Target: TIGR01244 family phosphatase from Pseudomonadota, possibly a single domain of it: MSEKPDETQWKAVTDDFAVMGQLQPGDIDALAAAGFGAIICNRPDGEAPDEPQFDAIGEAARNAGLQARYIPVSNQVGLTPENVADMKAALAELPKPVLAYCRSGARSAKLYEAAQG

Starting minibinder: SARAFFEAGYEYTPNELQAAIAREYQRLVKAGDLDGAEAFLRRLLKRYAGDPFIVDMLQTYLDHLKAKKAQQ

A model of the two together, with the target as the first chain:
């Protein structure tokens, strides 16, 4: 049995998909407890000089029993056929519900919408 | 590794380069080598002067480093 809390940290887009701003490795246990099965990182490694890169988030996810995927979306380039296709594949494969993040969640939501069409 | 990337002069995608720069920068800052971090970023500014995406990112990193030095 899982239940996702309705908090300002993440925003549910559907029952199976939510978005959030930047994660820290220490956030992952709470996301697992909230019932998420997978994390998608949409923030390119190195976009911010002082934030964890995906390998740290992925390791924390693995340790907590979640799957993780890296599908970077840069603000300069935006959505591409490649990252839309990668998102479609990830959403078909990953255990639900899925949490995706970038700096604020906005790119993650936009990529999700593009992956639906 | 980030260090091998910069010494070998290997061609990377912008995302790969950004990630490698971040890894080396973070390593130097964590080691307390802020002068080394600055030298690293400025060498890359010369090397990638023709790439506005990389220049903008390197300037963001230099601004972050300036703030860290000011608080030491």

All structures and outcomes here are computed predictions, not measurements.

## Mutant 1

Is G50E/Y61K a predicted upgrade? The binder's G50 lies in a loop without steady target contact. Its Y61, on helix 3, hydrogen-bonds to the target's G46 backbone and packs against P49.

Result: No, a large downgrade, and the starting design remains the current lead. No reliable bound arrangement emerges. Lysine may be a poor substitute for a ring against proline, though losing the loop's flexible glycine could also matter.

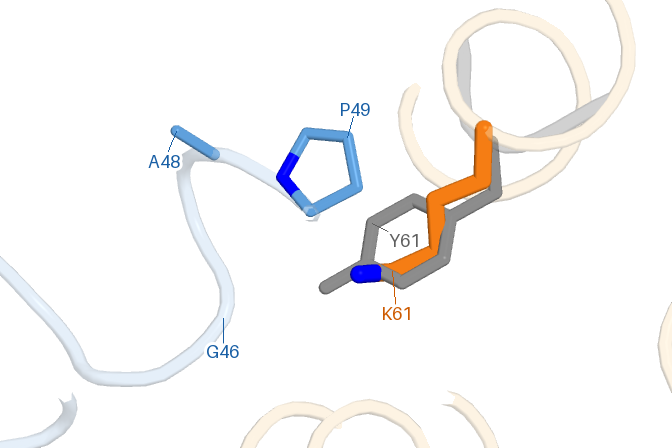
Y61K near target G46, A48 and P49, with the old side chain gray, the new one orange and target residues blue. Each close-up shows one of several predicted models, with close polar atoms joined by dashes; the description keeps to bonds found in a majority of the models.

## Mutant 2

Would A22Q/M57Q be expected to hurt the binder's grip? A22, on helix 1, only grazes target G46 and Q53, while M57, on helix 3, makes no steady contact.

Result: No, the predicted grip improves greatly, and this mutant becomes the current lead. Q22 hydrogen-bonds to the backbone of target G46, A48, P49 and E51, bonds to Q53, and packs against G46, P49 and Q53. Q57 also bonds to the G46 backbone. Glutamine's amide both donates and accepts hydrogen bonds, which probably suits this loop's exposed backbone and outweighs the contacts lost by binder Q18 and A19.

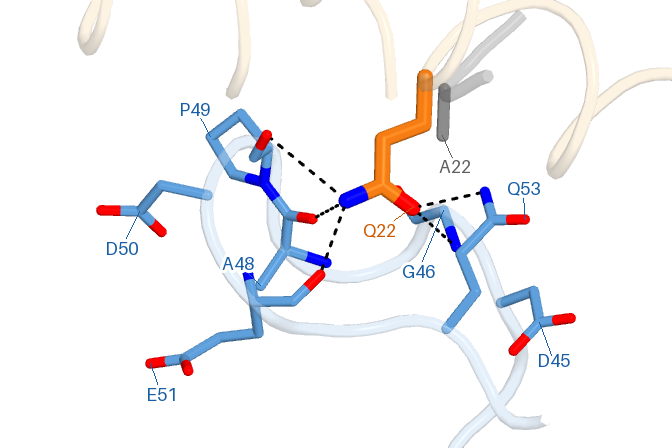
A22Q with target G46, A48, P49, E51 and Q53.

## Mutant 3

Does Y25F/Q26F/F53Y improve the modelled fit? Binder Y25 rests on target P49, Q26 hydrogen-bonds to that proline's backbone, and F53 lies against target Q76 and V77.

Result: No, predicted binding is far worse, with no dependable placement of the binder. Phenylalanine cannot reproduce Q26's side-chain hydrogen bonding, a plausible cause, although the two hydroxyl changes may contribute.

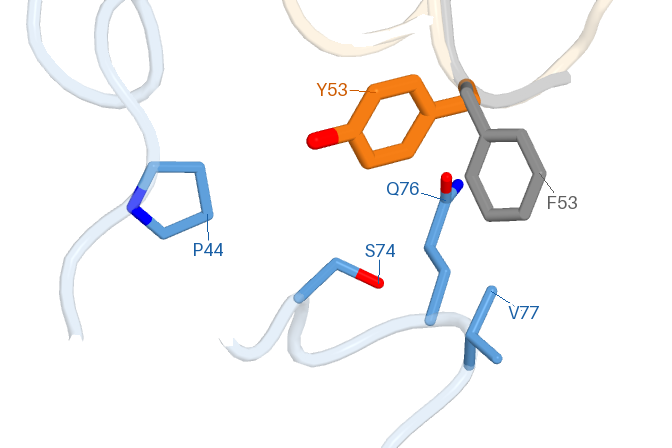
F53Y near target S74, Q76 and V77.

## Mutant 4

Would N15M/Y25L/H64V help or hurt the predicted interaction? Binder N15 brushes target P72, Y25 packs against P49, and H64 against P49 and D50.

Result: Hurt. The binder settles differently, with M15 against target T80 and P81, and neither L25 nor V64 in steady contact. Removing the rings around P49 may release the original anchorage.

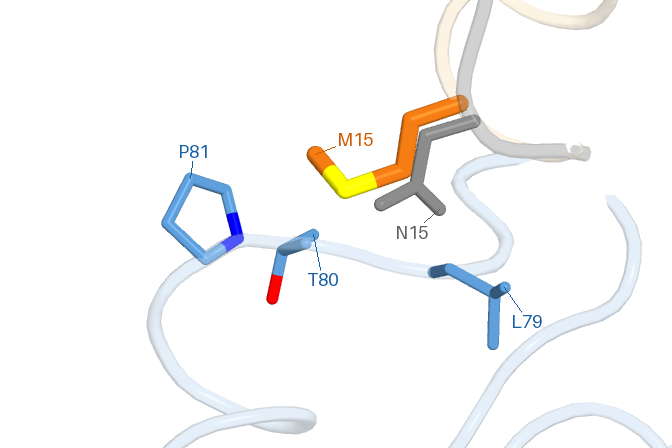
N15M with target L79, T80 and P81.

## Mutant 5

Could A19V/D56G/Q57T give a tighter hold in the model? The backbone of binder A19 hydrogen-bonds to target Q53, D56 grazes Q76, and Q57 bonds to the G46 backbone.

Result: No, a much looser predicted hold. V19 meets target D45 and binder Q18 regains its contacts, but G56 touches nothing steadily, T57 hardly reaches G46, and Q22 loses its bonds to G46 and P49. Threonine is probably too short, and glycine may destabilize helix 3.

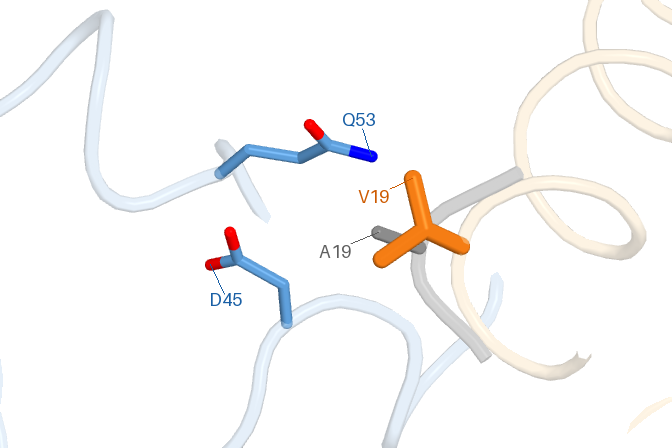
A19V with target D45 and Q53.

## Mutant 6

Is T13S/N15L/T60L an upgrade in the predictions? Binder T13 has no steady partner, N15 skims target P72, and T60 skims E47 and P49.

Result: Yes, an upgrade, and these edits join the current lead. L15 packs against target P44 and P72, and L60 against P49, while S13 stays out of contact. Binder Q18 recovers its contacts with D45 and G46, and A19 with D45, though F53 loses V77. The leucines likely help by covering nonpolar proline rings, but their separate shares are unknown.

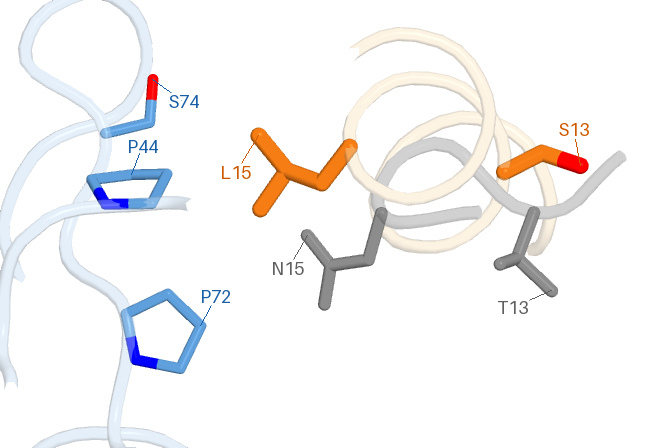
N15L and T13S with target P44, P72 and S74.

## Mutant 7

Would L15M/Q22A/R23Q weaken the modelled grip? Binder L15 covers target P44 and P72, Q22 bonds along the G46–E51 backbone and to Q53, and R23 also bonds to Q53.

Result: Yes, predicted binding weakens sharply. M15 keeps both proline contacts, but A22 and Q23 only brush the target. The loss of Q22's hydrogen-bond network is the likeliest cause.

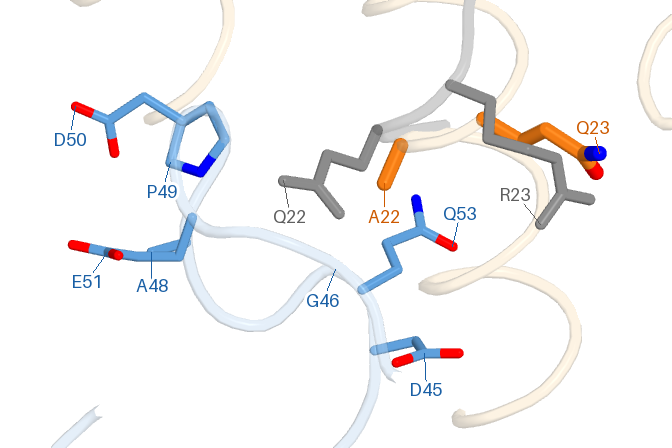
Q22A and R23Q with target G46, A48, P49, E51 and Q53.

## Mutant 8

Does L15M/Q18N/R23Q improve predicted complementarity? Binder L15 sits on target P44 and P72, Q18 bonds to the D45 backbone and packs against G46, and R23 bonds to Q53.

Result: No, predicted binding worsens greatly, and the binder's position becomes uncertain. Asparagine keeps Q18's amide but is one carbon shorter, so it may fall short of D45. The other edits could add to the loss.

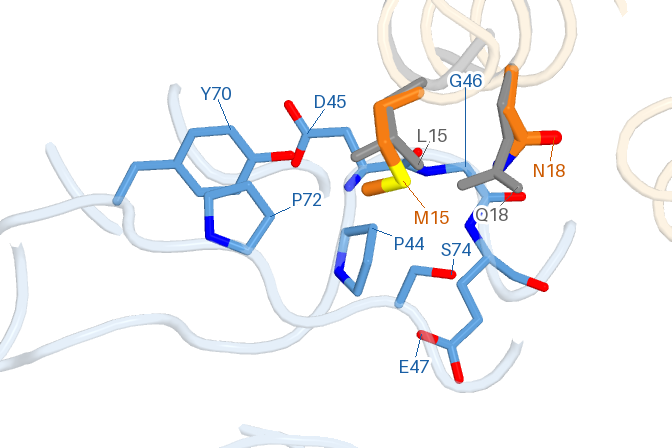
L15M and Q18N near target P44, D45, G46 and P72.

## Mutant 9

Is L15N/Q57I expected to help or hurt? Binder L15 packs against target P44 and P72, and Q57 hydrogen-bonds to the G46 backbone.

Result: Hurt. Neither new residue keeps steady contact. Each edit seems to mismatch its partner: polar asparagine faces proline rings, while isoleucine's side chain offers the backbone no hydrogen bond.

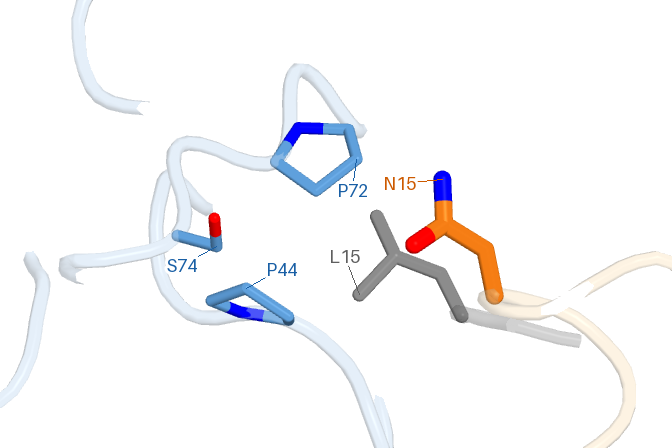
L15N with target P44, P72 and S74.

## Mutant 10

Could L15D/R23Q tighten the predicted hold? Binder L15 lies on target P44 and P72, while R23 hydrogen-bonds to Q53.

Result: No, the modelled hold is looser. Q23 keeps the Q53 bond, but D15 leaves the prolines, binder A19 loses target D45, and Q57 loses its G46 bond. A short, charged side chain probably suits the proline patch poorly.

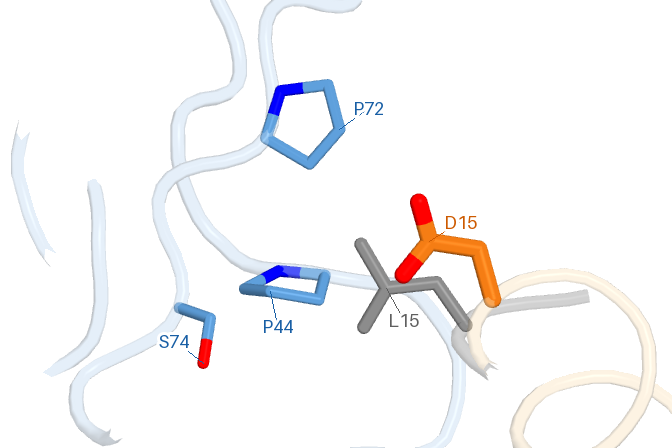
L15D with target P44, P72 and S74.

## Mutant 11

Is L15V/F53S/L60Y a computed upgrade? Binder L15 contacts target P44 and P72, F53 contacts Q76, and L60 contacts P49.

Result: No, a large downgrade. Y60 spreads across target E47, A48 and P49, but V15 loses steady contact, S53 only grazes Q76, and binder Q18 and A19 let go of D45. Broader packing in one place apparently cannot offset smaller side chains elsewhere, and the tyrosine may itself shift the fit.

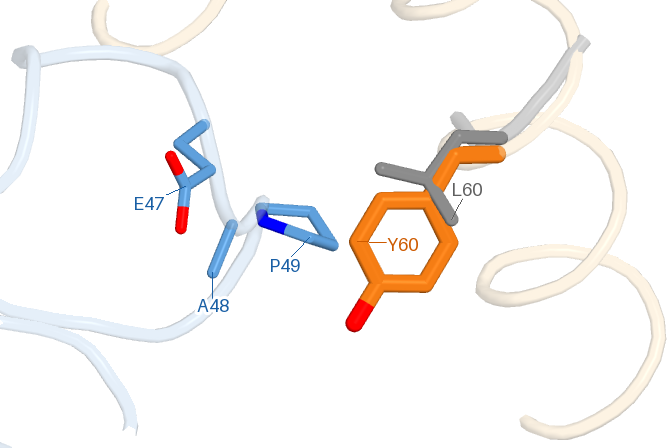
L60Y with target E47, A48 and P49.

## Mutant 12

Would A19L/Y61L hurt the predicted grip? Binder A19 nestles against target D45 and bonds through its backbone to Q53. Y61 bonds to the G46 backbone and packs against P49.

Result: Yes, predicted binding is far weaker, and no convincing complex forms. Leucine may crowd the close approach at position 19, and at 61 it lacks both the ring and the hydroxyl.

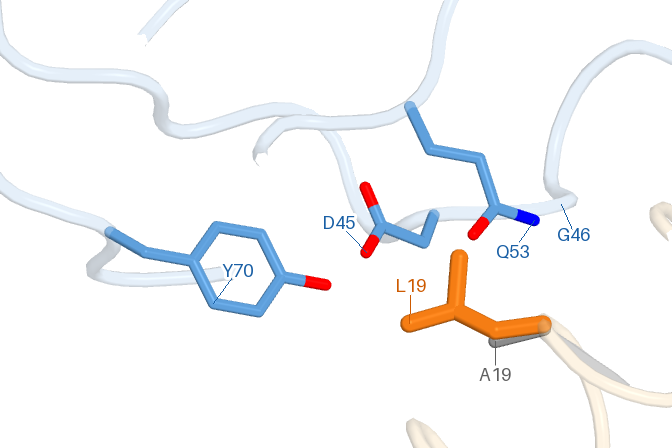
A19L near target D45, G46 and Q53.

## Mutant 13

Does Y12R/A19R/Y61W improve the computed fit? Binder Y12 has no steady target contact, A19 meets target D45 and Q53, and Y61 engages G46 and P49.

Result: No, predicted binding is much worse, with no trustworthy docking position. Arginine might seem a good partner for acidic D45, but position 19 may lack room. Tryptophan also changes the shape and hydrogen-bond geometry at 61, so the cause remains open.

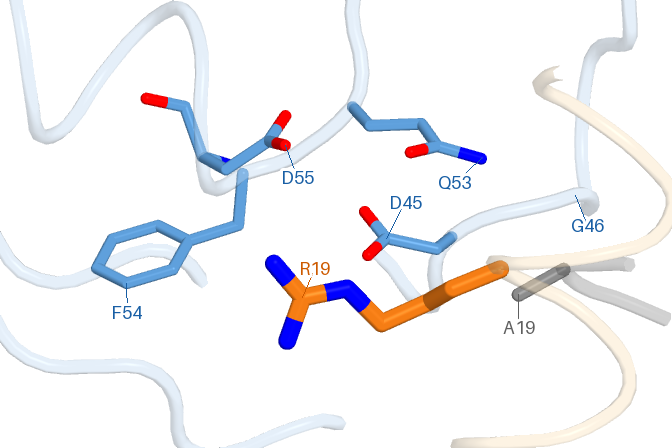
A19R with target D45, Q53 and D55.

## Mutant 14

Would L15E/Q18N help or hurt in the model? Binder L15 covers target P44 and P72, while Q18 bonds to the D45 backbone and touches G46.

Result: Hurt, and badly. The binder cannot be placed reliably. Glutamate brings charge to a nonpolar patch near acidic D45, and the shorter amide at 18 may again lack reach.

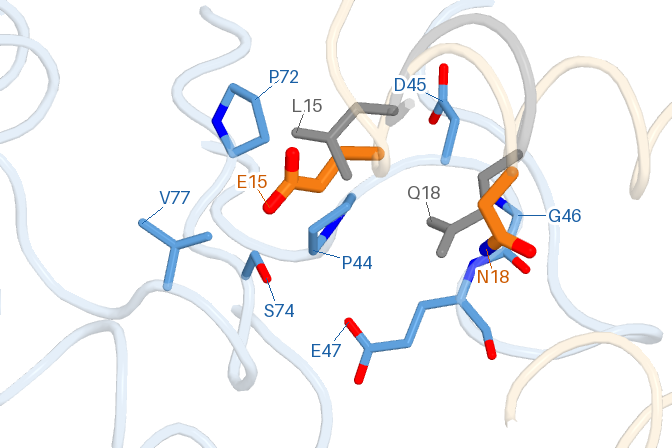
Q18N and L15E near target P44, D45, G46 and P72.

## Mutant 15

Could F53Y/Y61H/H64Q give a tighter predicted hold? Along binder helix 3, F53 packs against target Q76, Y61 engages G46 and P49, and H64 rests on P49 and D50.

Result: No, a far looser one. The binder moves to another surface, where Y53 meets target Q9 and W10, Q64 bonds to target D15, and H61 grazes it. Changing the rings around P49 probably undermines the original site.

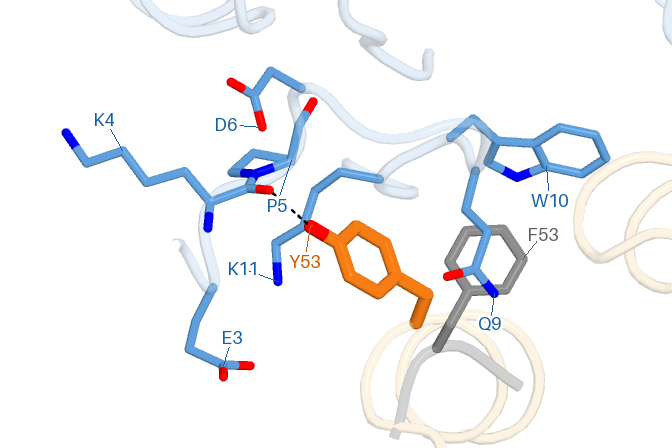
F53Y with target Q9, W10 and K11.

## Mutant 16

Is L15F/Y25L a modelled upgrade? Binder L15 packs against target P44 and P72, and Y25 against P49.

Result: No, a steep downgrade, without a credible bound arrangement. Both new residues are nonpolar, so shape may be the issue: phenylalanine could be too bulky at 15, and leucine too short at 25.

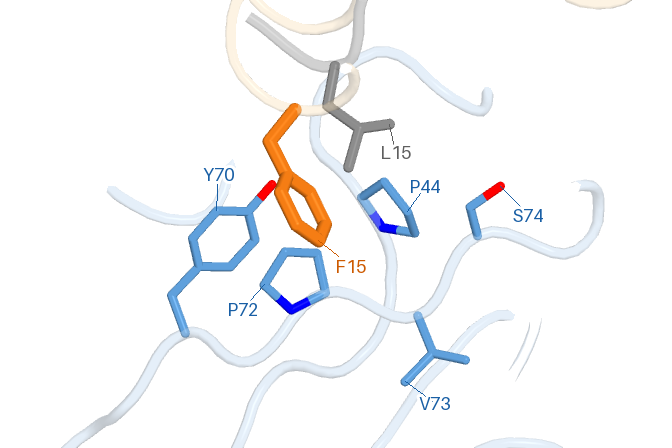
L15F near target P44, Y70 and P72.

## Mutant 17

Would Q22N/R23H be expected to weaken the grip? Binder Q22 hydrogen-bonds along the target's G46–E51 backbone, and both Q22 and R23 bond to Q53.

Result: Yes, the predicted grip is far weaker. N22 still touches G46 and bonds to Q53, but the backbone bonds vanish, and H23 has no steady partner. Binder A19 loses its contacts as P14 meets target Q76 and V77. The amide alone seems insufficient without glutamine's length.

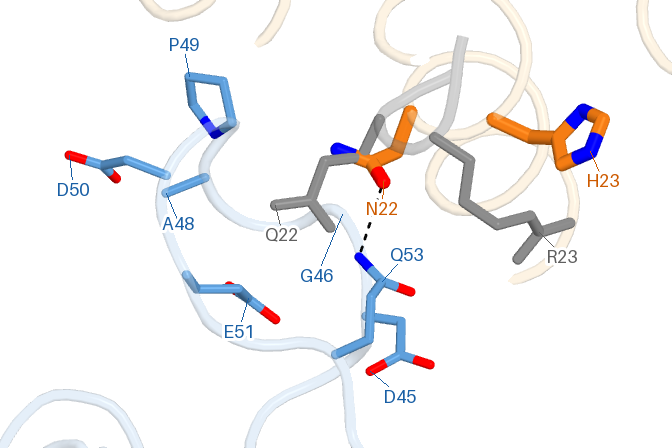
Q22N and R23H with target G46, A48, P49, E51 and Q53.

## Mutant 18

Does Q18R/Q22A/Y61W improve complementarity in the model? Binder Q18 bonds to the target backbone at D45, Q22 along G46–E51, and Y61 at G46.

Result: No, predicted binding drops steeply, leaving no well-defined complex. Every edit alters a side chain that grips the same loop, which likely explains the loss without singling out any one.

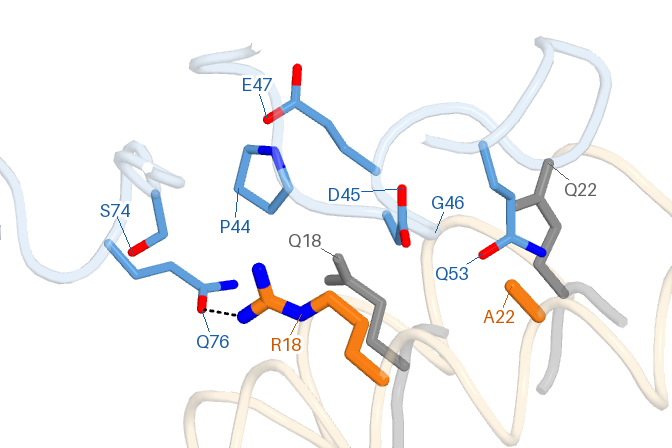
Q22A and Q18R with target D45, G46 and Q53.

## Mutant 19

Would R23K/F53L/Y61W help or hurt the computed interaction? Binder R23 bonds to target Q53, F53 packs against Q76, and Y61 bonds to G46 while covering P49.

Result: Hurt, by a wide margin, and the binder's placement is unreliable. Each edit preserves broad chemical character, so exact geometry may matter. Y61W is a suspect, but it never appears alone.

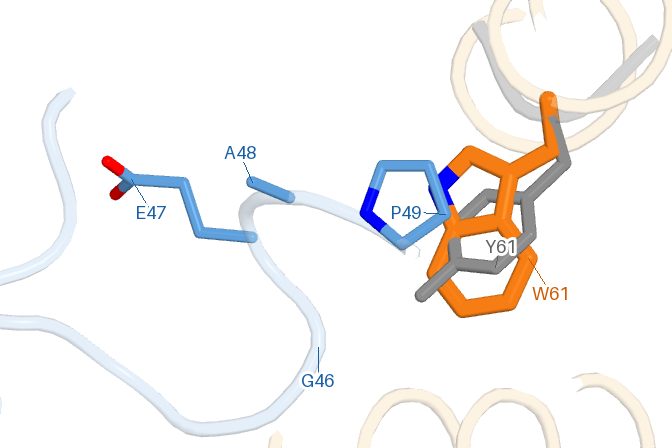
Y61W with target G46, E47, A48 and P49.

## What the target wants

The best design is mutant 6, which carries T13S/N15L/A22Q/M57Q/T60L and is predicted to bind far better than the start, with a confidently modelled interface.

Final sequence: SARAFFEAGYEYSPLELQAAIQREYQRLVKAGDLDGAEAFLRRLLKRYAGDPFIVDQLQLYLDHLKAKKAQQ

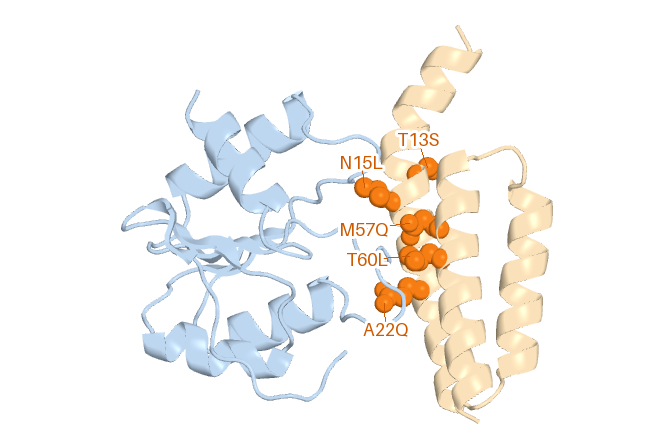
The final complex, with the target pale blue, the binder pale orange and side chains that differ from the start as orange spheres.

The predictions favor a binder that hydrogen-bonds to the backbone of the target's P44–Q53 loop and covers its prolines. Glutamine at binder position 22 is central, supported by glutamines at 18, 26 and 57 and by Y61. Around target P49, the favored side chains are the rings of Y25, Y61 and H64, together with L60. Leucine at binder 15 suits target P44 and P72, a small alanine at 19 fits beside D45, R23 bonds to target Q53, and the binder's F53 covers Q76.

The predictions argue against shortening the glutamines, putting polar or charged residues at 15, enlarging 19, or replacing the rings around P49. Because every mutant combines edits, these preferences are inferred from recurring patterns, and none is established for a position on its own.